Designing a minibinder for an aminoglycoside phosphotransferase domain

How do you grip a surface made mostly of oily side chains? Such groups offer few hydrogen bonds to steer a partner, so a binder must rely largely on matching their shape and shielding them from water. That is the problem posed by a mainly helical site on an aminoglycoside phosphotransferase domain-containing protein from Onygenales.

The target sequence is: MAQRILRLYHLIPQSIRLFFYRLLLPIGTYLYGTGTYGVLNVQRLPFNVYLKRAASQRLVNEARALDLVAKYTTVNAPRVLDFIELPATAECWMLTTRIMGDVAGKCLPLMNAEQLQQFSIDFRDYVEQIRSIPNPYPHLICSSLGEECRDCRIDHDDGGNGPYDKIEDLNKHLMSICSPIPEAADRALVEKIHSRSYRVFFAHADLKPGNVLVHDGRLSGFVDWEFAGWYPEYWEYSKACYIVYIWQLWLEVMKNAFPEYPEEWKAERILQAHTCPL

The starting design is a 94-residue helical minibinder: MSRAEKFQKEFGEWEAELNKEQDEFYEKYIKVMAKLIANKRRVEENPDGEGAEELAKEFIDLMKELIKNFKEFFEVLKELKKKLIKILEKYFGN

Structure prediction before any mutation:
Amino acid sequence: MAQRILRLYHLIPQSIRLFFYRLLLPIGTYLYGTGTYGVLNVQRLPFNVYLKRAASQRLVNEARALDLVAKYTTVNAPRVLDFIELPATAECWMLTTRIMGDVAGKCLPLMNAEQLQQFSIDFRDYVEQIRSIPNPYPHLICSSLGEECRDCRIDHDDGGNGPYDKIEDLNKHLMSICSPIPEAADRALVEKIHSRSYRVFFAHADLKPGNVLVHDGRLSGFVDWEFAGWYPEYWEYSKACYIVYIWQLWLEVMKNAFPEYPEEWKAERILQAHTCPL
Amino acid sequence: MSRAEKFQKEFGEWEAELNKEQDEFYEKYIKVMAKLIANKRRVEENPDGEGAEELAKEFIDLMKELIKNFKEFFEVLKELKKKLIKILEKYFGN
Repeated sequence: MAQRILRLYHLIPQSIRLFFYRLLLPIGTYLYGTGTYGVLNVQRLPFNVYLKRAASQRLVNEARALDLVAKYTTVNAPRVLDFIELPATAECWMLTTRIMGDVAGKCLPLMNAEQLQQFSIDFRDYVEQIRSIPNPYPHLICSSLGEECRDCRIDHDDGGNGPYDKIEDLNKHLMSICSPIPEAADRALVEKIHSRSYRVFFAHADLKPGNVLVHDGRLSGFVDWEFAGWYPEYWEYSKACYIVYIWQLWLEVMKNAFPEYPEEWKAERILQAHTCPL
Repeated sequence: MSRAEKFQKEFGEWEAELNKEQDEFYEKYIKVMAKLIANKRRVEENPDGEGAEELAKEFIDLMKELIKNFKEFFEVLKELKKKLIKILEKYFGN
């Protein structure tokens, strides 16, 4: 069914598809309000879909990530239904399926201990499936496309966004954007972590409570894959914990899902404390 | 000019006409939709309030205008369909 629908869309000229989406935008605003999850460039439309409009580099990376997830995992993530490039403005319009549920940020405080434990188990299962995606770029730290990293932790205006030939090159970049670390114990921990060997896995790289969905008290999907790419094995966990580290409920759930990386998380906190967040 | 080039020219002219008609319709469409969105917001702000009858009348009038604009646009699309069929018959007929 979905494959036949995709064939039909390829027969319809881009200008006609674009016009149809332009008609749907104000209807979506009328029915569901402006934007989605506080993101103005993502609009819920009728027929259980979203239209995302953004810079081509961000959406091309996200579309590739969604393709990999659909191909190699059972992780519930949006499916790309249409992708329109607008070269004159360097933008893309991307139509995707909607994932049922509400953001974990709203749902987790309402869940009991048994539901929270199950959420950690499900979260770990999803991340393990993503880490099983075959790596076409051994050792490279890169985007979903094998290009410059899209994670804003790395992607700074000063350049040096990769791709990196190895984790050591990423570590050099992270130190180059970091102010001197005054505490000797903190420097020692960072040096210890930077001297370890790690594998490189595919990662969403932005698993914050606003990008993780819950439906009927269970994890229901991951959304917003624009940062996705190939990163050190601890990156998914350290990013998830750092973004909301002041929220103890989320931190406890993440620690339960991934107890393996406590020192890597501490090292990332030290680096972030001495990095300008521009 | 080759047969393929003649088809591409005629199809391009048809497509340009379609784009023009779409843009003219969209300008009317978006104005009506903006008013419908504003109407819905005002109802939500005062669900039991004074002026509910006026907001309901405005909604009905906006829906009538929307339907009228779509009917006019569909008549334009019918004429464009006829032109496209003639082009296709000219170059791919029999």

All structures and binding changes here are computed by a predictive model, and none is measured.

At the start, the binder's second helix lies along the target from F19 to Y30. Binder Q22 and F25, joined by F73 from the third helix, gather around target F19. Binder Y29, I30 and M33 cover target P26 in the middle, and binder L36, I37 and K40 meet target Y30.

Q: What happens with F25Q and I37L, both in the binder's second helix?

A: The variant ranks far worse than the start. Glutamine still lies against target F19, but offers a polar amide in place of an aromatic ring. Leucine only grazes target Y30, where isoleucine rests on both T29 and Y30. Either mutation could be responsible, and a new contact between binder F70 and target L23 does not compensate.

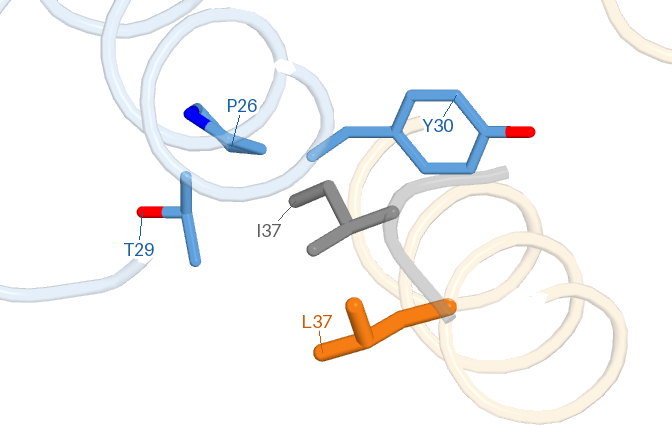
I37L near target P26, T29 and Y30, with the old side chain gray, the new one orange and target residues blue. Each close-up shows one of several predicted models, with close polar atoms joined by dashes; the text goes by what most predictions agree on, which may be fewer bonds.

Q: How about K40L in the second helix with F73E in the third?

A: This pair is expected to hurt greatly. Leucine cannot make the hydrogen bond that K40 gives to the backbone of target Y30, and glutamate puts a charge where F73 meets target F19. Both are plausible costs, but the variant cannot be placed reliably, so its contacts are unknown.

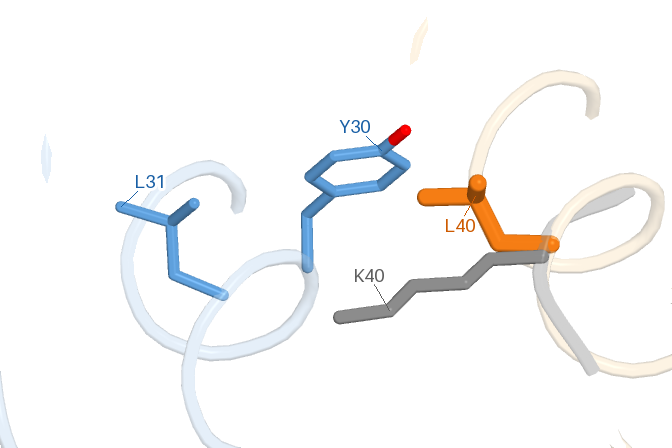
K40L beside target Y30 and L31, with the variant laid onto the earlier design's pose.

Q: What do Q22L and F25M do in the second helix?

A: The ranking stays about the same, so the start is kept. Leucine takes over glutamine's contact with target F19, while methionine finds no lasting partner and binder F73 loses touch with F19. Position 25 can evidently do without its ring here, perhaps because the added leucine compensates.

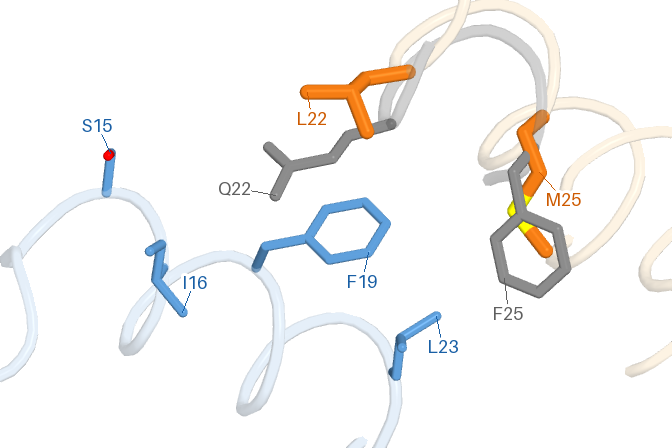
Q22L and F25M with target S15, I16, F19 and L23.

Q: And F11H in the first helix, with E15D in the following loop?

A: This variant ranks better and becomes the best design so far, carrying both mutations forward. The contacts do not explain why. Binder position 11 has no stable contact before or after, and the shorter aspartate loses glutamate's faint touch on target S15.

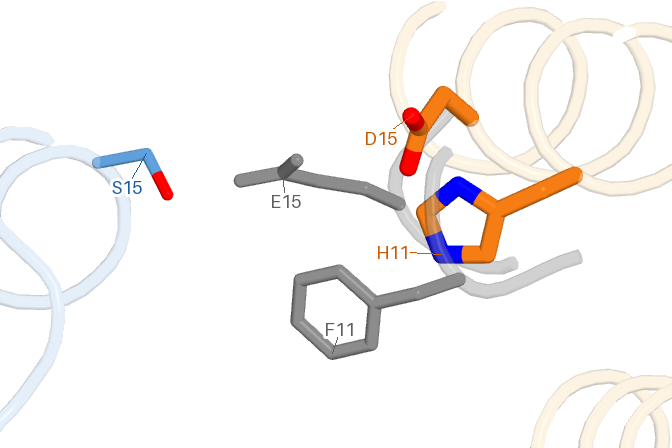
E15D and F11H with target S15.

Q: Suppose the second helix now takes F25Q and K40F?

A: The result ranks far worse. In the best design so far, F25 rests on target F19, and K40 hydrogen-bonds to the backbone of target Y30 and L31. The mutations make the first position polar and remove the second's donor group, though no dependable pose emerges to show the consequences.

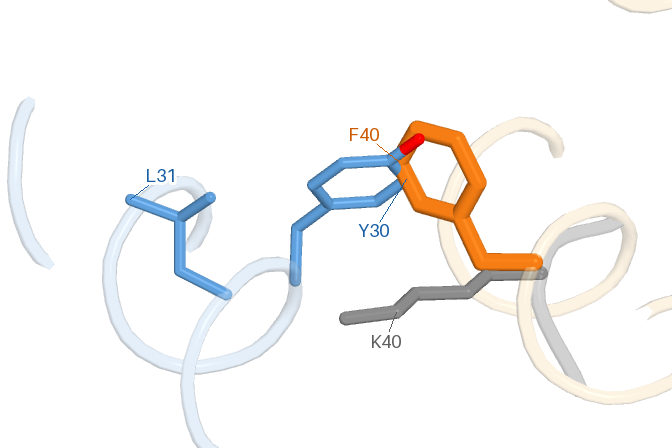
K40F near target Y30 and L31, with the variant superimposed on the earlier pose.

Q: What if F25Q comes with N19S, earlier in the same helix?

A: Again, the pair is expected to hurt badly. Neither asparagine nor serine at binder position 19 holds on to the target. Q25 still touches target F19, and binder F70 picks up target L23. Suspicion falls on the recurring F25Q, probably because an amide gives up water to lie against a ring that cannot replace its hydrogen bonds.

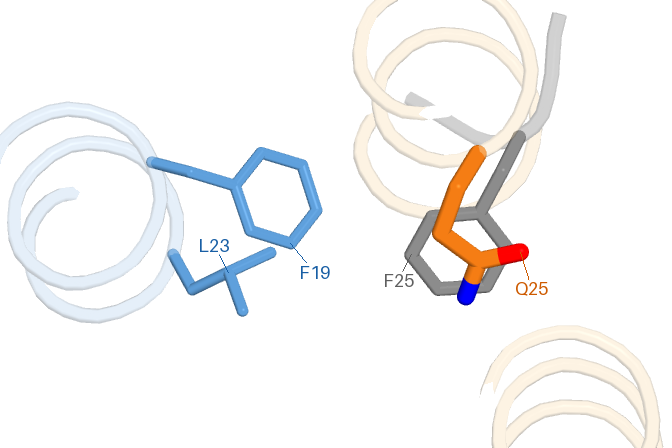
F25Q with target F19 and L23.

Q: How do I30Y in the second helix and F73I in the third fare?

A: They rank worse. The new tyrosine keeps the contact with target P26 and reaches target R22, hydrogen-bonding to its backbone. Binder Y26 also gains a hydrogen bond to the backbone of target F19, and binder F25 and F70 meet target L23. Isoleucine, however, loses F73's contact with target F19. That loss or the tyrosine's bulk may outweigh the additions.

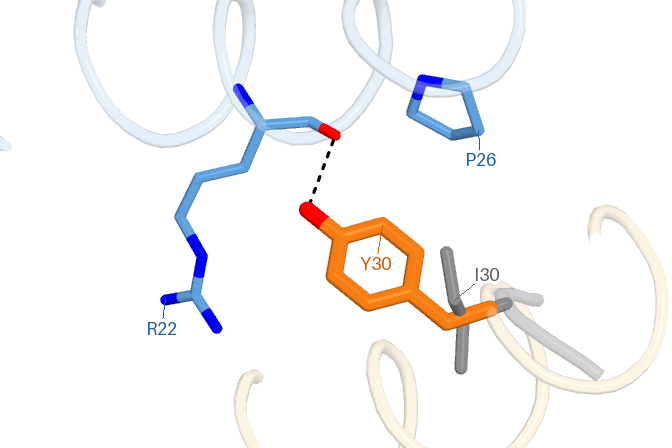
I30Y with target R22 and P26.

Q: What follows from Q22M and Y29D in the second helix?

A: Together they are expected to hurt. Methionine touches target S15 as well as F19, binder D23 regains a salt bridge to target R22, and binder F25 reaches target L23. Aspartate stays against target L23 but loses tyrosine's hydrogen bond to that backbone and its cover over target P26. A short, charged group seems poorly suited to this nonpolar patch.

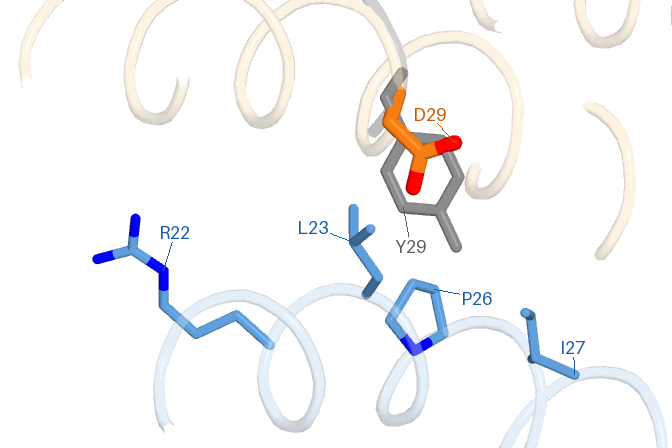
Y29D with target R22, L23, P26 and I27.

Q: What if Q22M is paired with A34N, farther along that helix?

A: The variant ranks better, and both mutations join the best design so far. Methionine's flexible, nonpolar chain spans target I16 and F19, where glutamine meets only F19. The binder shifts, bringing its A4, Q8 and W14 against target L11, P13 and I16, respectively. Position 34 makes no consistent contact either way, so Q22M is the likelier contributor, although it is not tested alone.

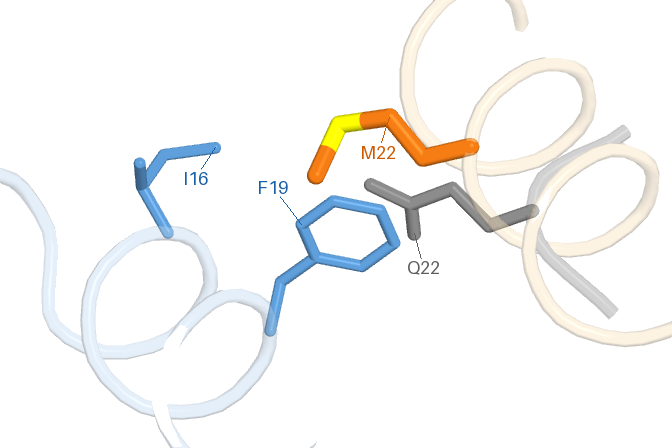
Q22M with target I16 and F19.

Q: Where does the second-helix pair N19S and Y29A land?

A: It ranks far worse. Position 19 remains without a regular partner, while alanine merely brushes target L23, giving up tyrosine's hydrogen bond and its contact with target P26. The binder moves, and its M33 gains target Y30, but the A4, Q8 and W14 contacts vanish. As with Y29D, losing the tyrosine is the probable cause.

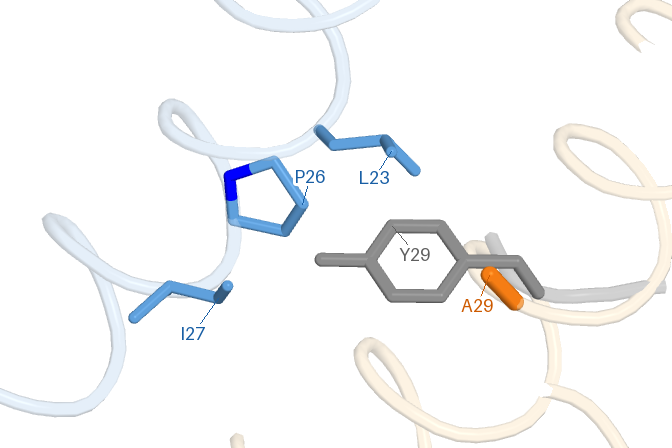
Y29A with target L23, P26 and I27.

Q: What about W14Y in the loop and F59M in the third helix?

A: Little change is expected, and neither is kept. Tyrosine loses tryptophan's contacts with target P13 and I16, whereas methionine settles against target Y30, which F59 only skims. The pose shifts, and binder A4, Q8 and Y26 also lose contacts. Gains and losses may cancel, or these contacts may matter little.

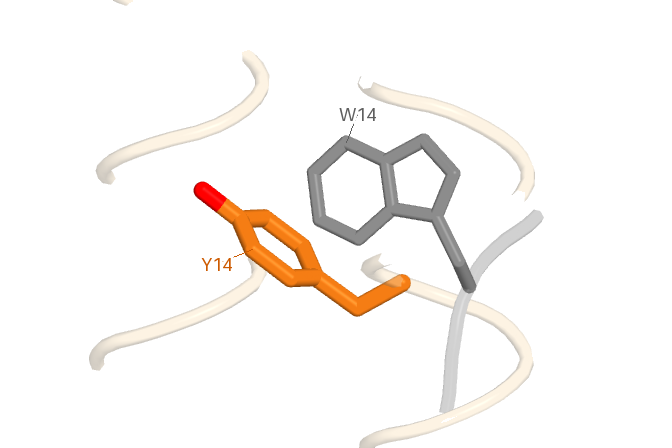
W14Y, with the old binder laid onto the new pose.

Q: How does the design respond to R41K in the second helix and L80V in the third?

A: It ranks about level, so the pair is set aside. Neither positive side chain at position 41 engages the target steadily. The smaller valine keeps leucine's contact with target I16 but misses F20. Binder A4 and Y91 gain target R7 and L8, respectively, while binder F25 and Y26 leave target L23, possibly an even trade.

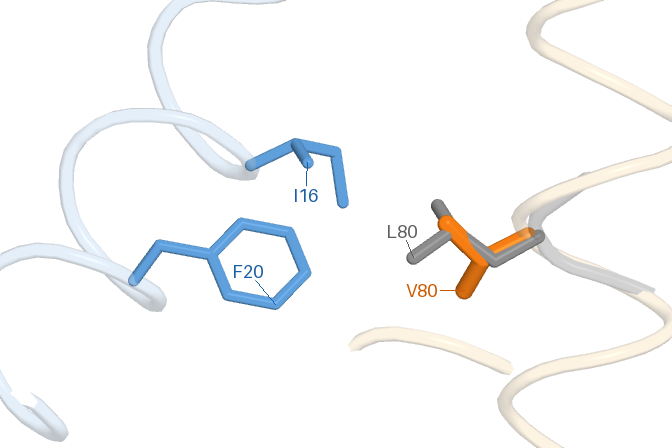
L80V with target I16 and F20.

Q: What comes of combining N19S with R41K?

A: The ranking is essentially unchanged, and the best design so far stands. Neither position has a persistent contact before or after, though the binder shifts and loses its A4, Q8 and W14 contacts. This suggests that those contacts are dispensable, and that F25Q and Y29A account for the large drops seen alongside N19S.

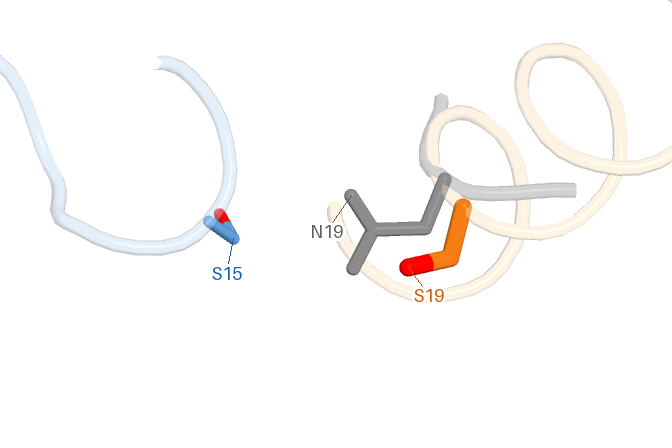
N19S with target S15.

Q: What is the effect of A4L in the first helix with L80V?

A: The pair is expected to make little difference and is not adopted. Position 4 loses target L11, and position 80 loses target I16 and F20. In the shifted pose, binder Q8 leaves target P13, and binder W14 and M22 leave target I16. Reaching I16 therefore seems an incomplete explanation for the earlier gain with Q22M and A34N.

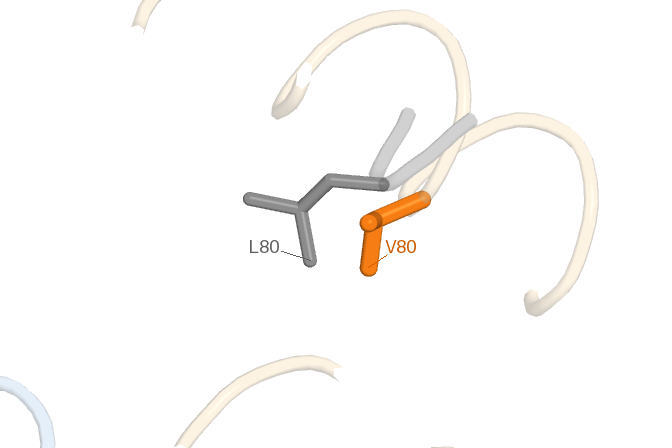
L80V, with the old binder superimposed on the new pose.

The best design overall carries F11H, E15D, Q22M and A34N. It ranks better than the start, and its interface is predicted with confidence.

Its sequence is: MSRAEKFQKEHGEWDAELNKEMDEFYEKYIKVMNKLIANKRRVEENPDGEGAEELAKEFIDLMKELIKNFKEFFEVLKELKKKLIKILEKYFGN

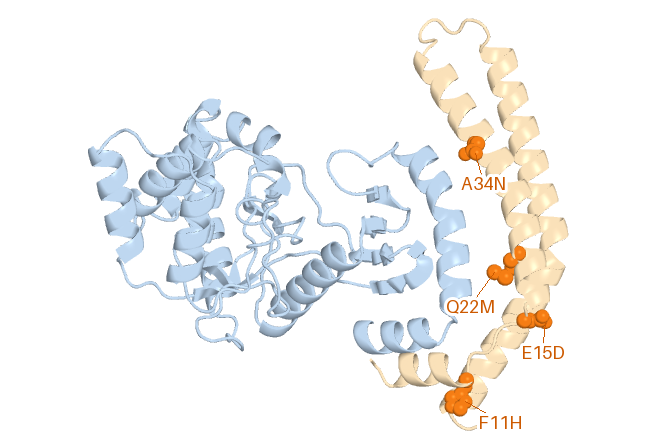
The whole final complex, with the target pale blue, the binder pale orange and side chains that differ from the start as orange spheres.

The predictions favor a binder that lays a largely nonpolar helical face along target F19 through Y30. Binder position 29 does best with tyrosine, which covers target L23 and P26 while hydrogen-bonding to the backbone. Around target F19, the preferred set is methionine at binder position 22 and phenylalanine at 25 and 73, with methionine at 25 tolerated alongside leucine at 22. Nonpolar I30 and I37 and the hydrogen-bond donor K40 are worth keeping on the binder, although the evidence comes from paired mutations. Its third helix adds nonpolar contacts, from L84 to F92, with target L8 through P13, but these are untested.

The predictions tolerate the mutations tried at binder positions 4, 14, 41, 59 and 80, and favor H11 with D15 for no visible reason. They argue most clearly against a polar amide at position 25 and a small or negatively charged side chain at 29, and more tentatively against a charge at 73 or a nonpolar replacement for K40.